# A nanobody against a bacterial four-helix bundle protein

The starting design was a 124-residue nanobody (VHH) that sat against a bacterial four-helix bundle protein mainly through its CDR2 and CDR3 loops. All structures and binding effects described here were predicted by a model, and none is an experimental finding.

Target sequence: MEYQDIDERTFKFSVRVIKMVLCLPNNVASWKIGGQVISSSTSINSNIVHARAGISKKDFVNHMRIALKEGKETKRWLEMIVAANLMNFKRLELLIKESNEIICILVTIIKKSIKSKY

Starting nanobody: QVQLVESGGGLVQPGGSLRLSCAASGFTFSGSAMGWFRQDPGKEREFVAALGSSGRRAAYADSVKGRFTISRDNAKNTLYLQMNNPKPEDTAVYYCARASFNVYGPPVELYDYWGQGTQVTVSS

Predicted structure:
Amino acid sequence: MEYQDIDERTFKFSVRVIKMVLCLPNNVASWKIGGQVISSSTSINSNIVHARAGISKKDFVNHMRIALKEGKETKRWLEMIVAANLMNFKRLELLIKESNEIICILVTIIKKSIKSKY
Amino acid sequence: QVQLVESGGGLVQPGGSLRLSCAASGFTFSGSAMGWFRQDPGKEREFVAALGSSGRRAAYADSVKGRFTISRDNAKNTLYLQMNNPKPEDTAVYYCARASFNVYGPPVELYDYWGQGTQVTVSS
Repeated sequence: MEYQDIDERTFKFSVRVIKMVLCLPNNVASWKIGGQVISSSTSINSNIVHARAGISKKDFVNHMRIALKEGKETKRWLEMIVAANLMNFKRLELLIKESNEIICILVTIIKKSIKSKY
Repeated sequence: QVQLVESGGGLVQPGGSLRLSCAASGFTFSGSAMGWFRQDPGKEREFVAALGSSGRRAAYADSVKGRFTISRDNAKNTLYLQMNNPKPEDTAVYYCARASFNVYGPPVELYDYWGQGTQVTVSS
């Protein structure tokens, strides 16, 4: 089975989040939450890139764990955007789904990197 | 079915160069991340370099950074390791490996298929 490169996938996801934030209403809540979700989403990709720059398994796993934390935080912010009625769920459902898929991929990477399951 | 066949190993002098090749078959090479590892007898396999499926992103062990270059030719289903300025401590059997789930990096556990290896010996 072929999988998309996680580096490219998380980069594209971050761009989608940035574009979504540009569509939020012009108010202080949107400014604050928008800033947070841009920061967390771009940090996913940044930590994956840094994990590959690392020279050890421990360093790789540490960066992937940070990427996972940022992925979970990104999902939380997206859910808050919906819950606060800053954008409706229908507009965000594919982005939230993608955040879940990225989280699952990162969990799998971390588990494989620590011990073989296959 | 999946086959990885390394070639290009041999004797090289310090400061010289050597290019390793890995011919891949039995899978969609262009969709897979790939890596190079090396191993001395009695020791664990050591990460050398890895390359994403597009060939645009690479990872290197600190010990080889700036001296070795990983590359791929997706049209020829071939992975390469260009070894410039090799040192005696680079002497090892070099293995080509395919990353599972197109996920690459230093952990050996990320790789599900391995070649037979090719010996590189850097003269002292």

Residues are numbered sequentially along each chain, without an antibody scheme. The binder's CDR3 stretched from target Tyr3 across Arg52, Lys57 and Phe60 to Ile109, Lys112 and Ser113. CDR2 met the target's acidic Asp7 and Glu8, as well as Arg52. At the edges, CDR1 Thr28 touched target Glu2, and framework Asp62 lay against target Ile55. Each step was compared with the parent sequence, meaning the best design up to that point.

## 1. R57S

Binder Arg57 in CDR2, which rested against target Asp7, was shortened to serine. The variant scored level with the parent sequence and was not kept.

Ser57 hydrogen-bonded to Asp7, and binder Ser53 and Asn102 gained hydrogen bonds to target Asp5. These may only have made up for removing a positive charge from an acidic patch.

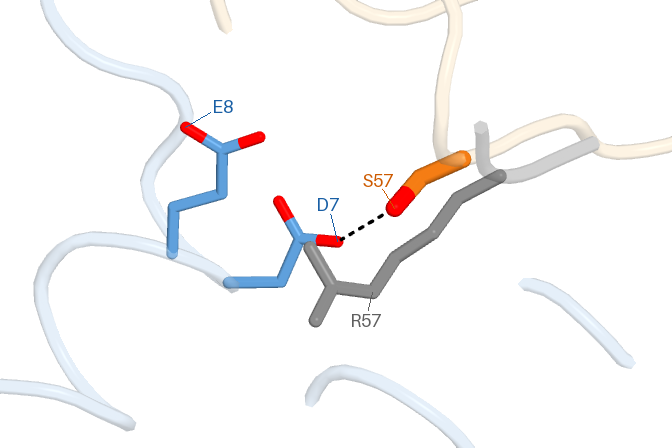
R57S beside target Asp7 and Glu8, with the old side chain in gray, the new one in orange and target residues in blue. Throughout, dashed lines are the polar contacts of just the one model drawn; only those that persist from model to model count as bonds in the text.

## 2. E109V

Valine replaced CDR3 Glu109, which formed a salt bridge with target Lys57 and a backbone hydrogen bond to target Lys112. The calculation disfavored the mutation, and it was dropped.

The variant could not be placed reliably on the target. The lost charge could have been responsible, but so could the constraint that a β-branched side chain puts on a loop.

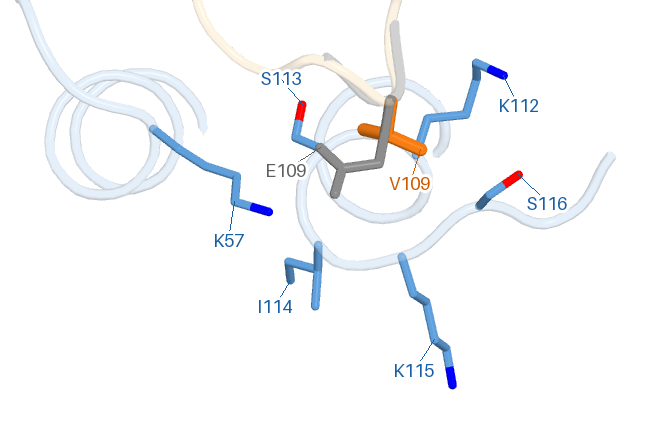
E109V laid onto the earlier design's pose, near target Lys57, Lys112 and Ser113.

## 3. S53N/F101Y

CDR2 Ser53, which only grazed target Asp5, became asparagine, while CDR3 Phe101, which lay against target Tyr3 and Lys112, became tyrosine. Predicted affinity was essentially unchanged, so the parent sequence stayed.

Asn53 brushed Tyr3, and Tyr101 kept only the Lys112 contact. Neither new polar group found a hydrogen-bond partner on the target, which may explain the lack of benefit.

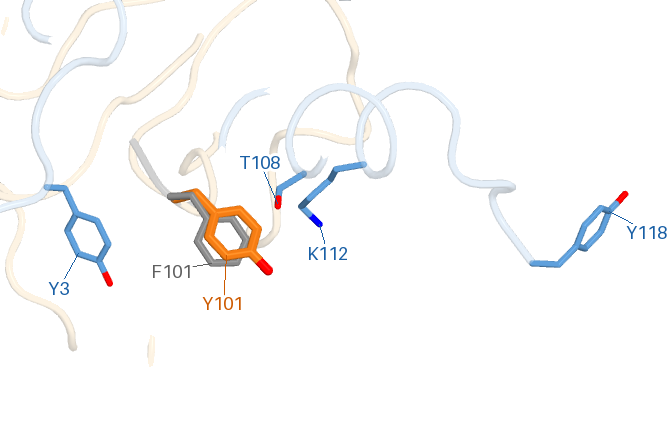
F101Y with target Tyr3, Thr108, Lys112 and Tyr118.

## 4. S100T/P107E

In CDR3, Ser100 became threonine and Pro107 became glutamate. The serine had been in marginal contact with target Lys112, whereas the proline nestled against target Lys57, Phe60 and Ser113. The pair underperformed in silico and was discarded.

No dependable binding geometry emerged. Exchanging a rigid, nonpolar ring for a flexible acid beside Phe60 was a plausible cause, although this step did not separate the two mutations.

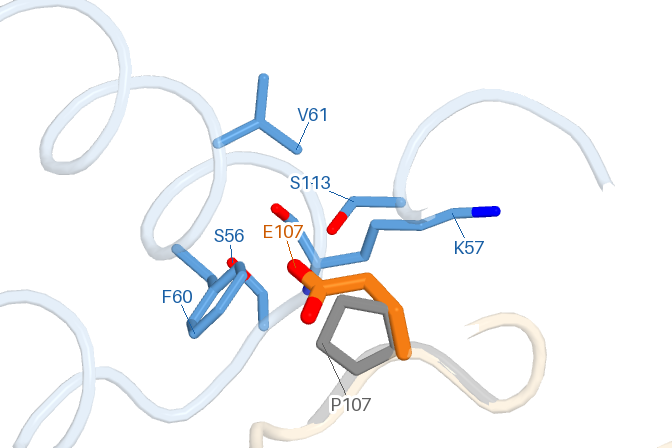
P107E laid onto the earlier design's pose, near target Lys57, Phe60 and Ser113.

## 5. R56Y/V103L

Tyrosine replaced CDR2 Arg56, the salt-bridge partner of target Glu8, and leucine replaced CDR3 Val103, which touched target Ile109. This variant scored below the parent sequence and was set aside.

The model did not settle on a trustworthy complex. Leucine may have been too long for the space beside Ile109, or an aromatic ring may have fitted poorly beside Glu8.

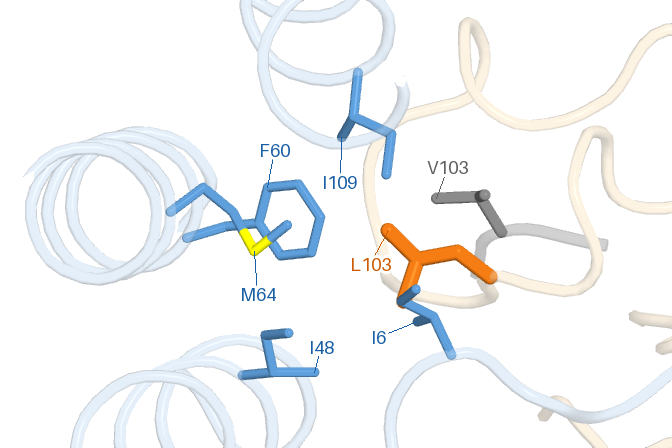
V103L among target Ile6, Ile48, Phe60, Met64 and Ile109.

## 6. F101V/V103T

Binder Phe101, in contact with target Tyr3 and Lys112, was reduced to valine, and binder Val103, against target Ile109, became the similarly shaped but polar threonine. The modelled interface improved, and this became the parent sequence.

Val101 retained the Lys112 contact, and Thr103 stayed on Ile109 while adding a hydrogen bond to target Arg52. Binder Asn102 gave up its bond to the Tyr3 backbone and paired backbone to backbone with target Ile6, and binder Ser53 gained a backbone hydrogen bond to target Asp5. Removing the ring may have let the loop settle while the hydroxyl supplied a polar contact, but neither mutation was tested alone.

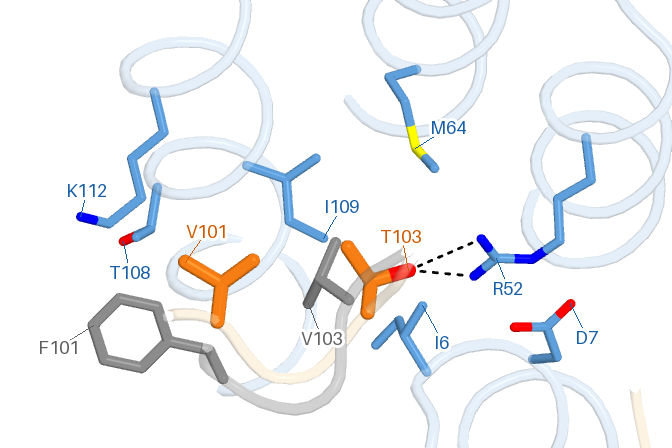
F101V/V103T with target Ile6, Arg52, Ile109 and Lys112.

## 7. P107A

CDR3 Pro107, still seated against target Lys57, Phe60 and Ser113, was changed to alanine. The mutation was expected to reduce affinity, so proline was retained.

The resulting pose was too uncertain to read contacts from. Since a small neutral residue fared poorly, as had the glutamate-containing pair in step 4, the ring itself probably mattered, through its packing or its restraint of the backbone.

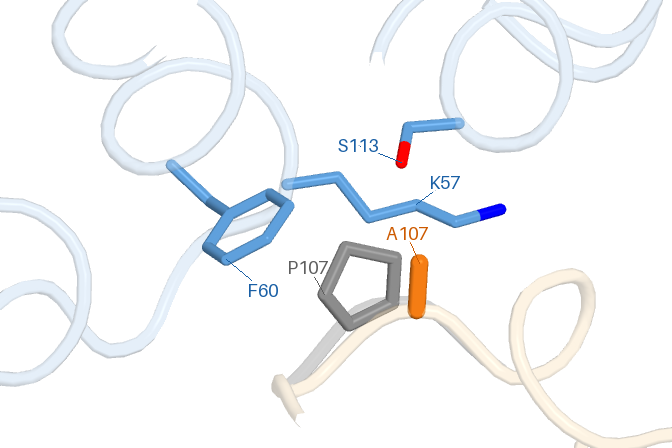
P107A beside target Lys57, Phe60 and Ser113.

## 8. N102S/P106L

Serine replaced binder Asn102, which hydrogen-bonded to the backbone of target Gln4 and paired with that of Ile6. Leucine replaced binder Pro106, which rested on target Phe60. The calculation showed no clear preference, and the parent sequence stood.

Ser102 preserved the Ile6 bond, which uses only main-chain atoms, but not the bond to Gln4. Leu106 lay against target Ser56 and Lys57 instead of Phe60, and binder Asp62 lost touch with target Ile55. The gains and losses apparently balanced.

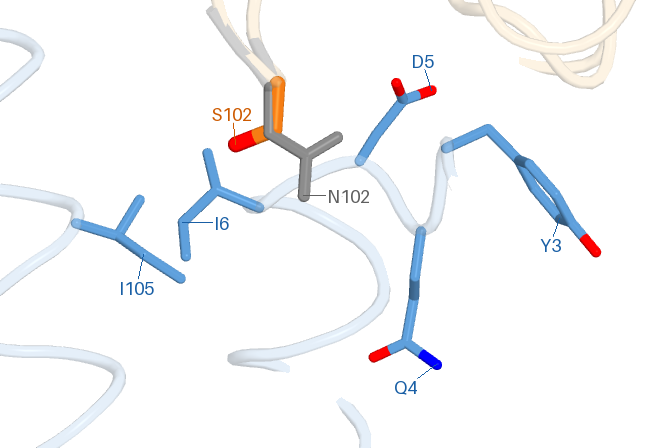
N102S with target Tyr3, Gln4, Asp5 and Ile6.

## 9. R57S

Binder Arg57, still lying against target Asp7, was changed to serine in the parent sequence carrying F101V/V103T. The two designs performed alike in silico, and arginine stayed.

Here Ser57 made no persistent contact with the target. That losing the arginine cost nothing suggested that it contributed little on balance in this pose.

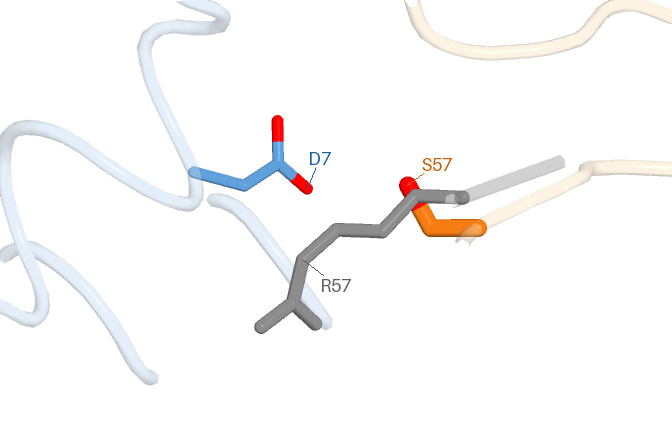
R57S next to target Asp7.

## 10. S53L/Y104P

CDR2 Ser53, which made a backbone hydrogen bond to target Asp5, became leucine. CDR3 Tyr104, which leaned on target Arg52 and made a backbone hydrogen bond to it, became proline. The variant outperformed the parent sequence in silico and replaced it.

Leu53 kept the backbone bond and spread across target Tyr3, Gln4 and Asp5. Binder Ser54 gained backbone and side-chain hydrogen bonds to Asp5, and binder Arg57 formed a salt bridge with target Asp7. Pro104 still touched Arg52, although neither it nor Thr103 now hydrogen-bonded there. A closer CDR2 fit, a stiffer CDR3 or both may have outweighed those losses.

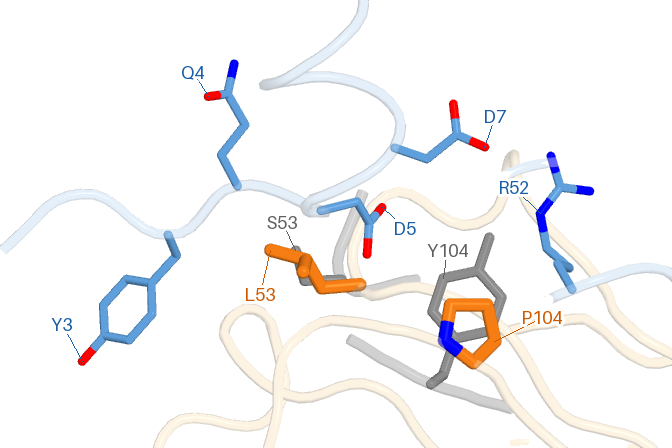
S53L/Y104P with target Tyr3, Gln4, Asp5, Asp7 and Arg52.

## 11. T28E/R56L

Glutamate replaced CDR1 Thr28, then just within reach of target Tyr3, and leucine replaced CDR2 Arg56, which was paired with target Glu8. The modelled interface was neither better nor worse, and neither mutation was adopted.

Glu28 settled against Tyr3, while Leu56 scarcely reached Glu8. Either the salt bridge was worth little, as is common for solvent-exposed ion pairs, or the fuller CDR1 contact offset its loss.

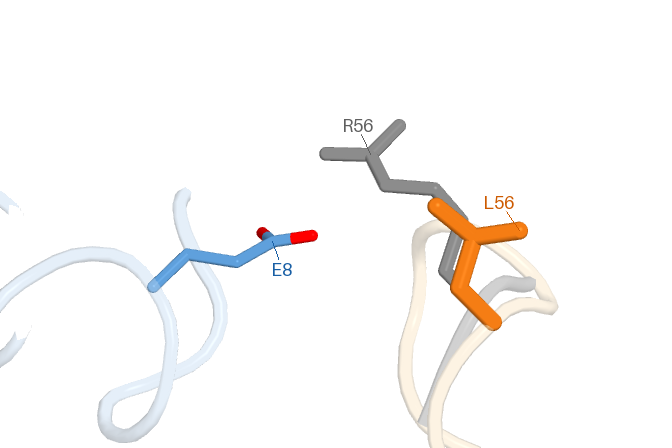
R56L next to target Glu8.

## 12. R56K/G105L

Binder Arg56, salt-bridged to target Glu8, became lysine, and CDR3 Gly105, which skimmed target Phe60, became leucine. The result scored far below the parent sequence and was rejected.

Leu105 contacted target Arg52, Phe60 and Ile109, and binder Thr103 reached target Ile6. In CDR2, however, Lys56 had no stable partner, Leu53 lost its packing against target Asp5, and Ser54 lost its hydrogen bonds to that residue. Added bulk in CDR3 may have levered CDR2 out of place. The tolerated loss of Arg56 in step 11 supported this reading without proving it.

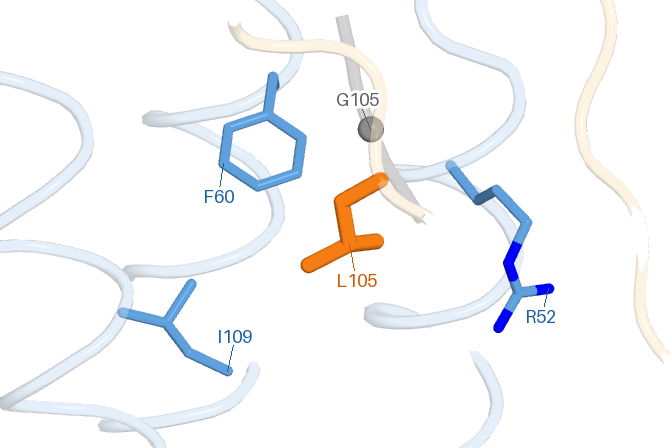
G105L among target Arg52, Phe60 and Ile109.

## 13. R57S

Serine was substituted for binder Arg57, which by now formed a salt bridge with target Asp7 and also pressed against the like-charged target Arg52. The calculation favored the mutation, and it entered the parent sequence.

Ser57 hydrogen-bonded to Asp7 and stayed in contact with Arg52, while binder Pro104 lost its own Arg52 contact. Serine probably relieved charge repulsion while keeping a link to the acid. The arginines had not been in such contact in steps 1 and 9, which could explain why the same mutation was neutral there.

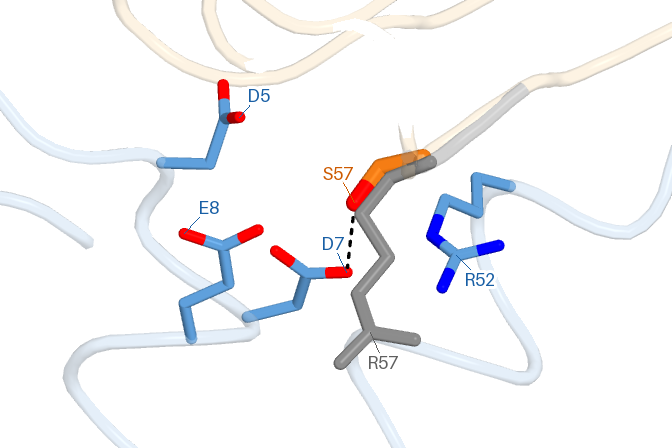
R57S with target Asp5, Asp7, Glu8 and Arg52.

## 14. P106T/L110Y

Both mutations involved CDR3 residues touching target Phe60: Pro106 became threonine, and Leu110, which also met target Lys112 and Ser113, became tyrosine. Together they were expected to reduce affinity sharply, and they were not carried forward.

The model gave no reliable placement. Because Pro106 had been replaced without net harm in step 8, suspicion fell on the larger, more polar tyrosine, though threonine may also have suited this nonpolar patch poorly.

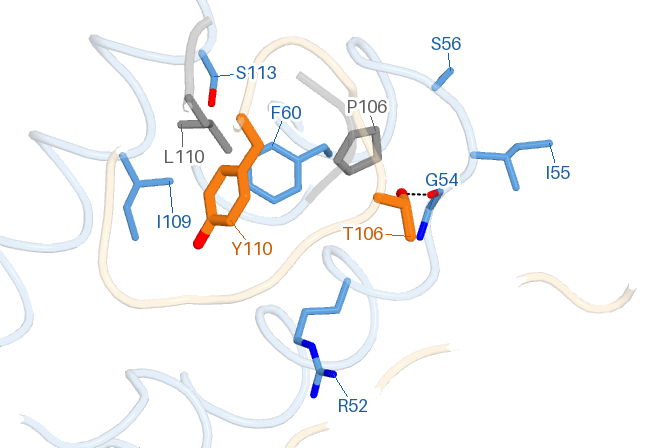
P106T/L110Y with target Arg52, Phe60, Ile109 and Ser113.

## 15. V108R

CDR3 Val108, which had no lasting contact with the target, was changed to arginine. The variant scored about even with the parent sequence, which was retained.

Arg108 found no steady partner either. The position probably faced solvent, where size and charge matter less.

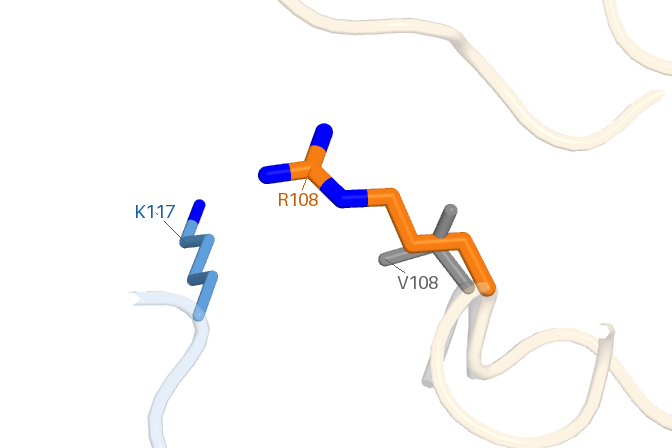
V108R with target Lys117.

## 16. E109G

Binder Glu109, which formed a salt bridge with target Lys57 and lay against target Ser113, was cut back to glycine. The mutation was expected to enhance affinity and was carried into the parent sequence.

Gly109 only brushed target Lys112 and Lys115, so the contacts did not explain the gain. Valine had removed the same charge from an earlier parent sequence and underperformed, which hinted that glycine's small size or backbone freedom was what helped.

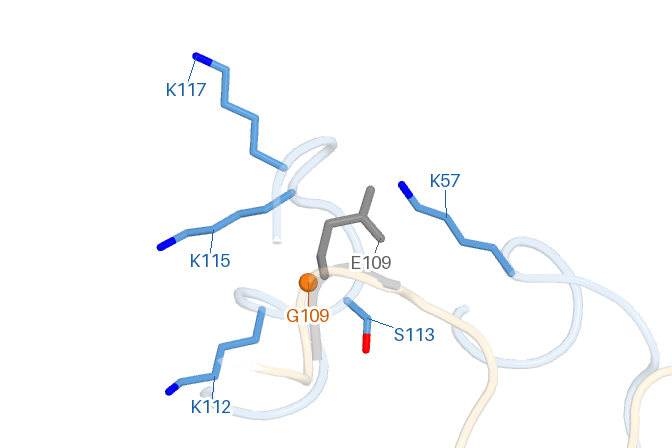
E109G with target Lys57, Lys112, Ser113 and Lys115.

## 17. L53F

Phenylalanine replaced CDR2 Leu53, which covered target Tyr3, Gln4 and Asp5 and made a backbone hydrogen bond to Asp5. The modelled interface deteriorated markedly, so leucine stayed.

Phe53 touched the same residues, but the backbone hydrogen bonds from binder positions 53 and 54 to Asp5 disappeared, and a new bond from binder Ser57 to Asp5 did not compensate. The larger, rigid ring probably held the CDR2 backbone away from the target.

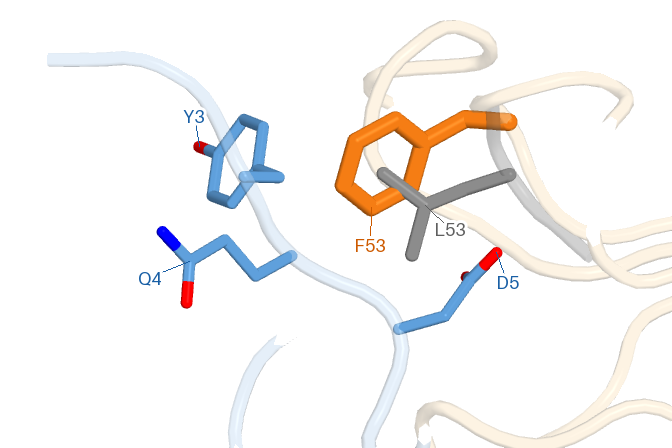
L53F against target Tyr3, Gln4 and Asp5.

## The resulting design

The best design was the one from step 16, carrying S53L/R57S/F101V/V103T/Y104P/E109G. It scored far above the starting nanobody, and its interface was predicted with confidence.

Final sequence: QVQLVESGGGLVQPGGSLRLSCAASGFTFSGSAMGWFRQDPGKEREFVAALGLSGRSAAYADSVKGRFTISRDNAKNTLYLQMNNPKPEDTAVYYCARASVNTPGPPVGLYDYWGQGTQVTVSS

In this model, binder Ser54 also hydrogen-bonded to target Glu8, and binder Ser100 to target Lys112. Binder Val101 touched target Ile109 as well as Lys112, and framework Trp114 rested on target Tyr118.

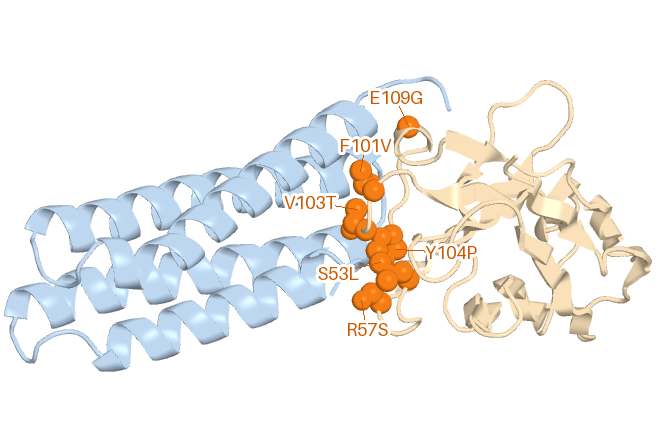
The whole final complex, with the target in pale blue, the binder in pale orange and side chains that differ from the start as orange spheres.

## What this target wants from a binder

The predictions favored close backbone contact with the target's N-terminal segment, from binder positions 53 and 54 to Asp5 and from position 102 to Ile6. Leucine at 53 and serine at 54 suited this arrangement, and both variants that lost hydrogen bonds to Asp5 scored far lower. Once CDR2 sat close, position 57 was best served by a small, neutral hydrogen-bonding residue between target Asp7 and Arg52.

On the helical face, the calculations favored compact side chains: valine at binder 101 with threonine at 103 against target Ile109, and Pro106, Pro107 and Leu110 around target Phe60. Pro107 had the clearest support, whereas Pro104 was only tested together with Leu53. Glycine was preferred at binder 109 despite the lost salt bridge, and the bridge from binder Arg56 appeared replaceable.

The predictions argued against phenylalanine at binder 53, valine at 109 and replacing Pro107. On the weaker evidence of paired mutations, they also discouraged added bulk at 103, 105 and 110. Extra nonpolar contact in CDR3 was not favored when it came at the expense of the CDR2 hydrogen bonds.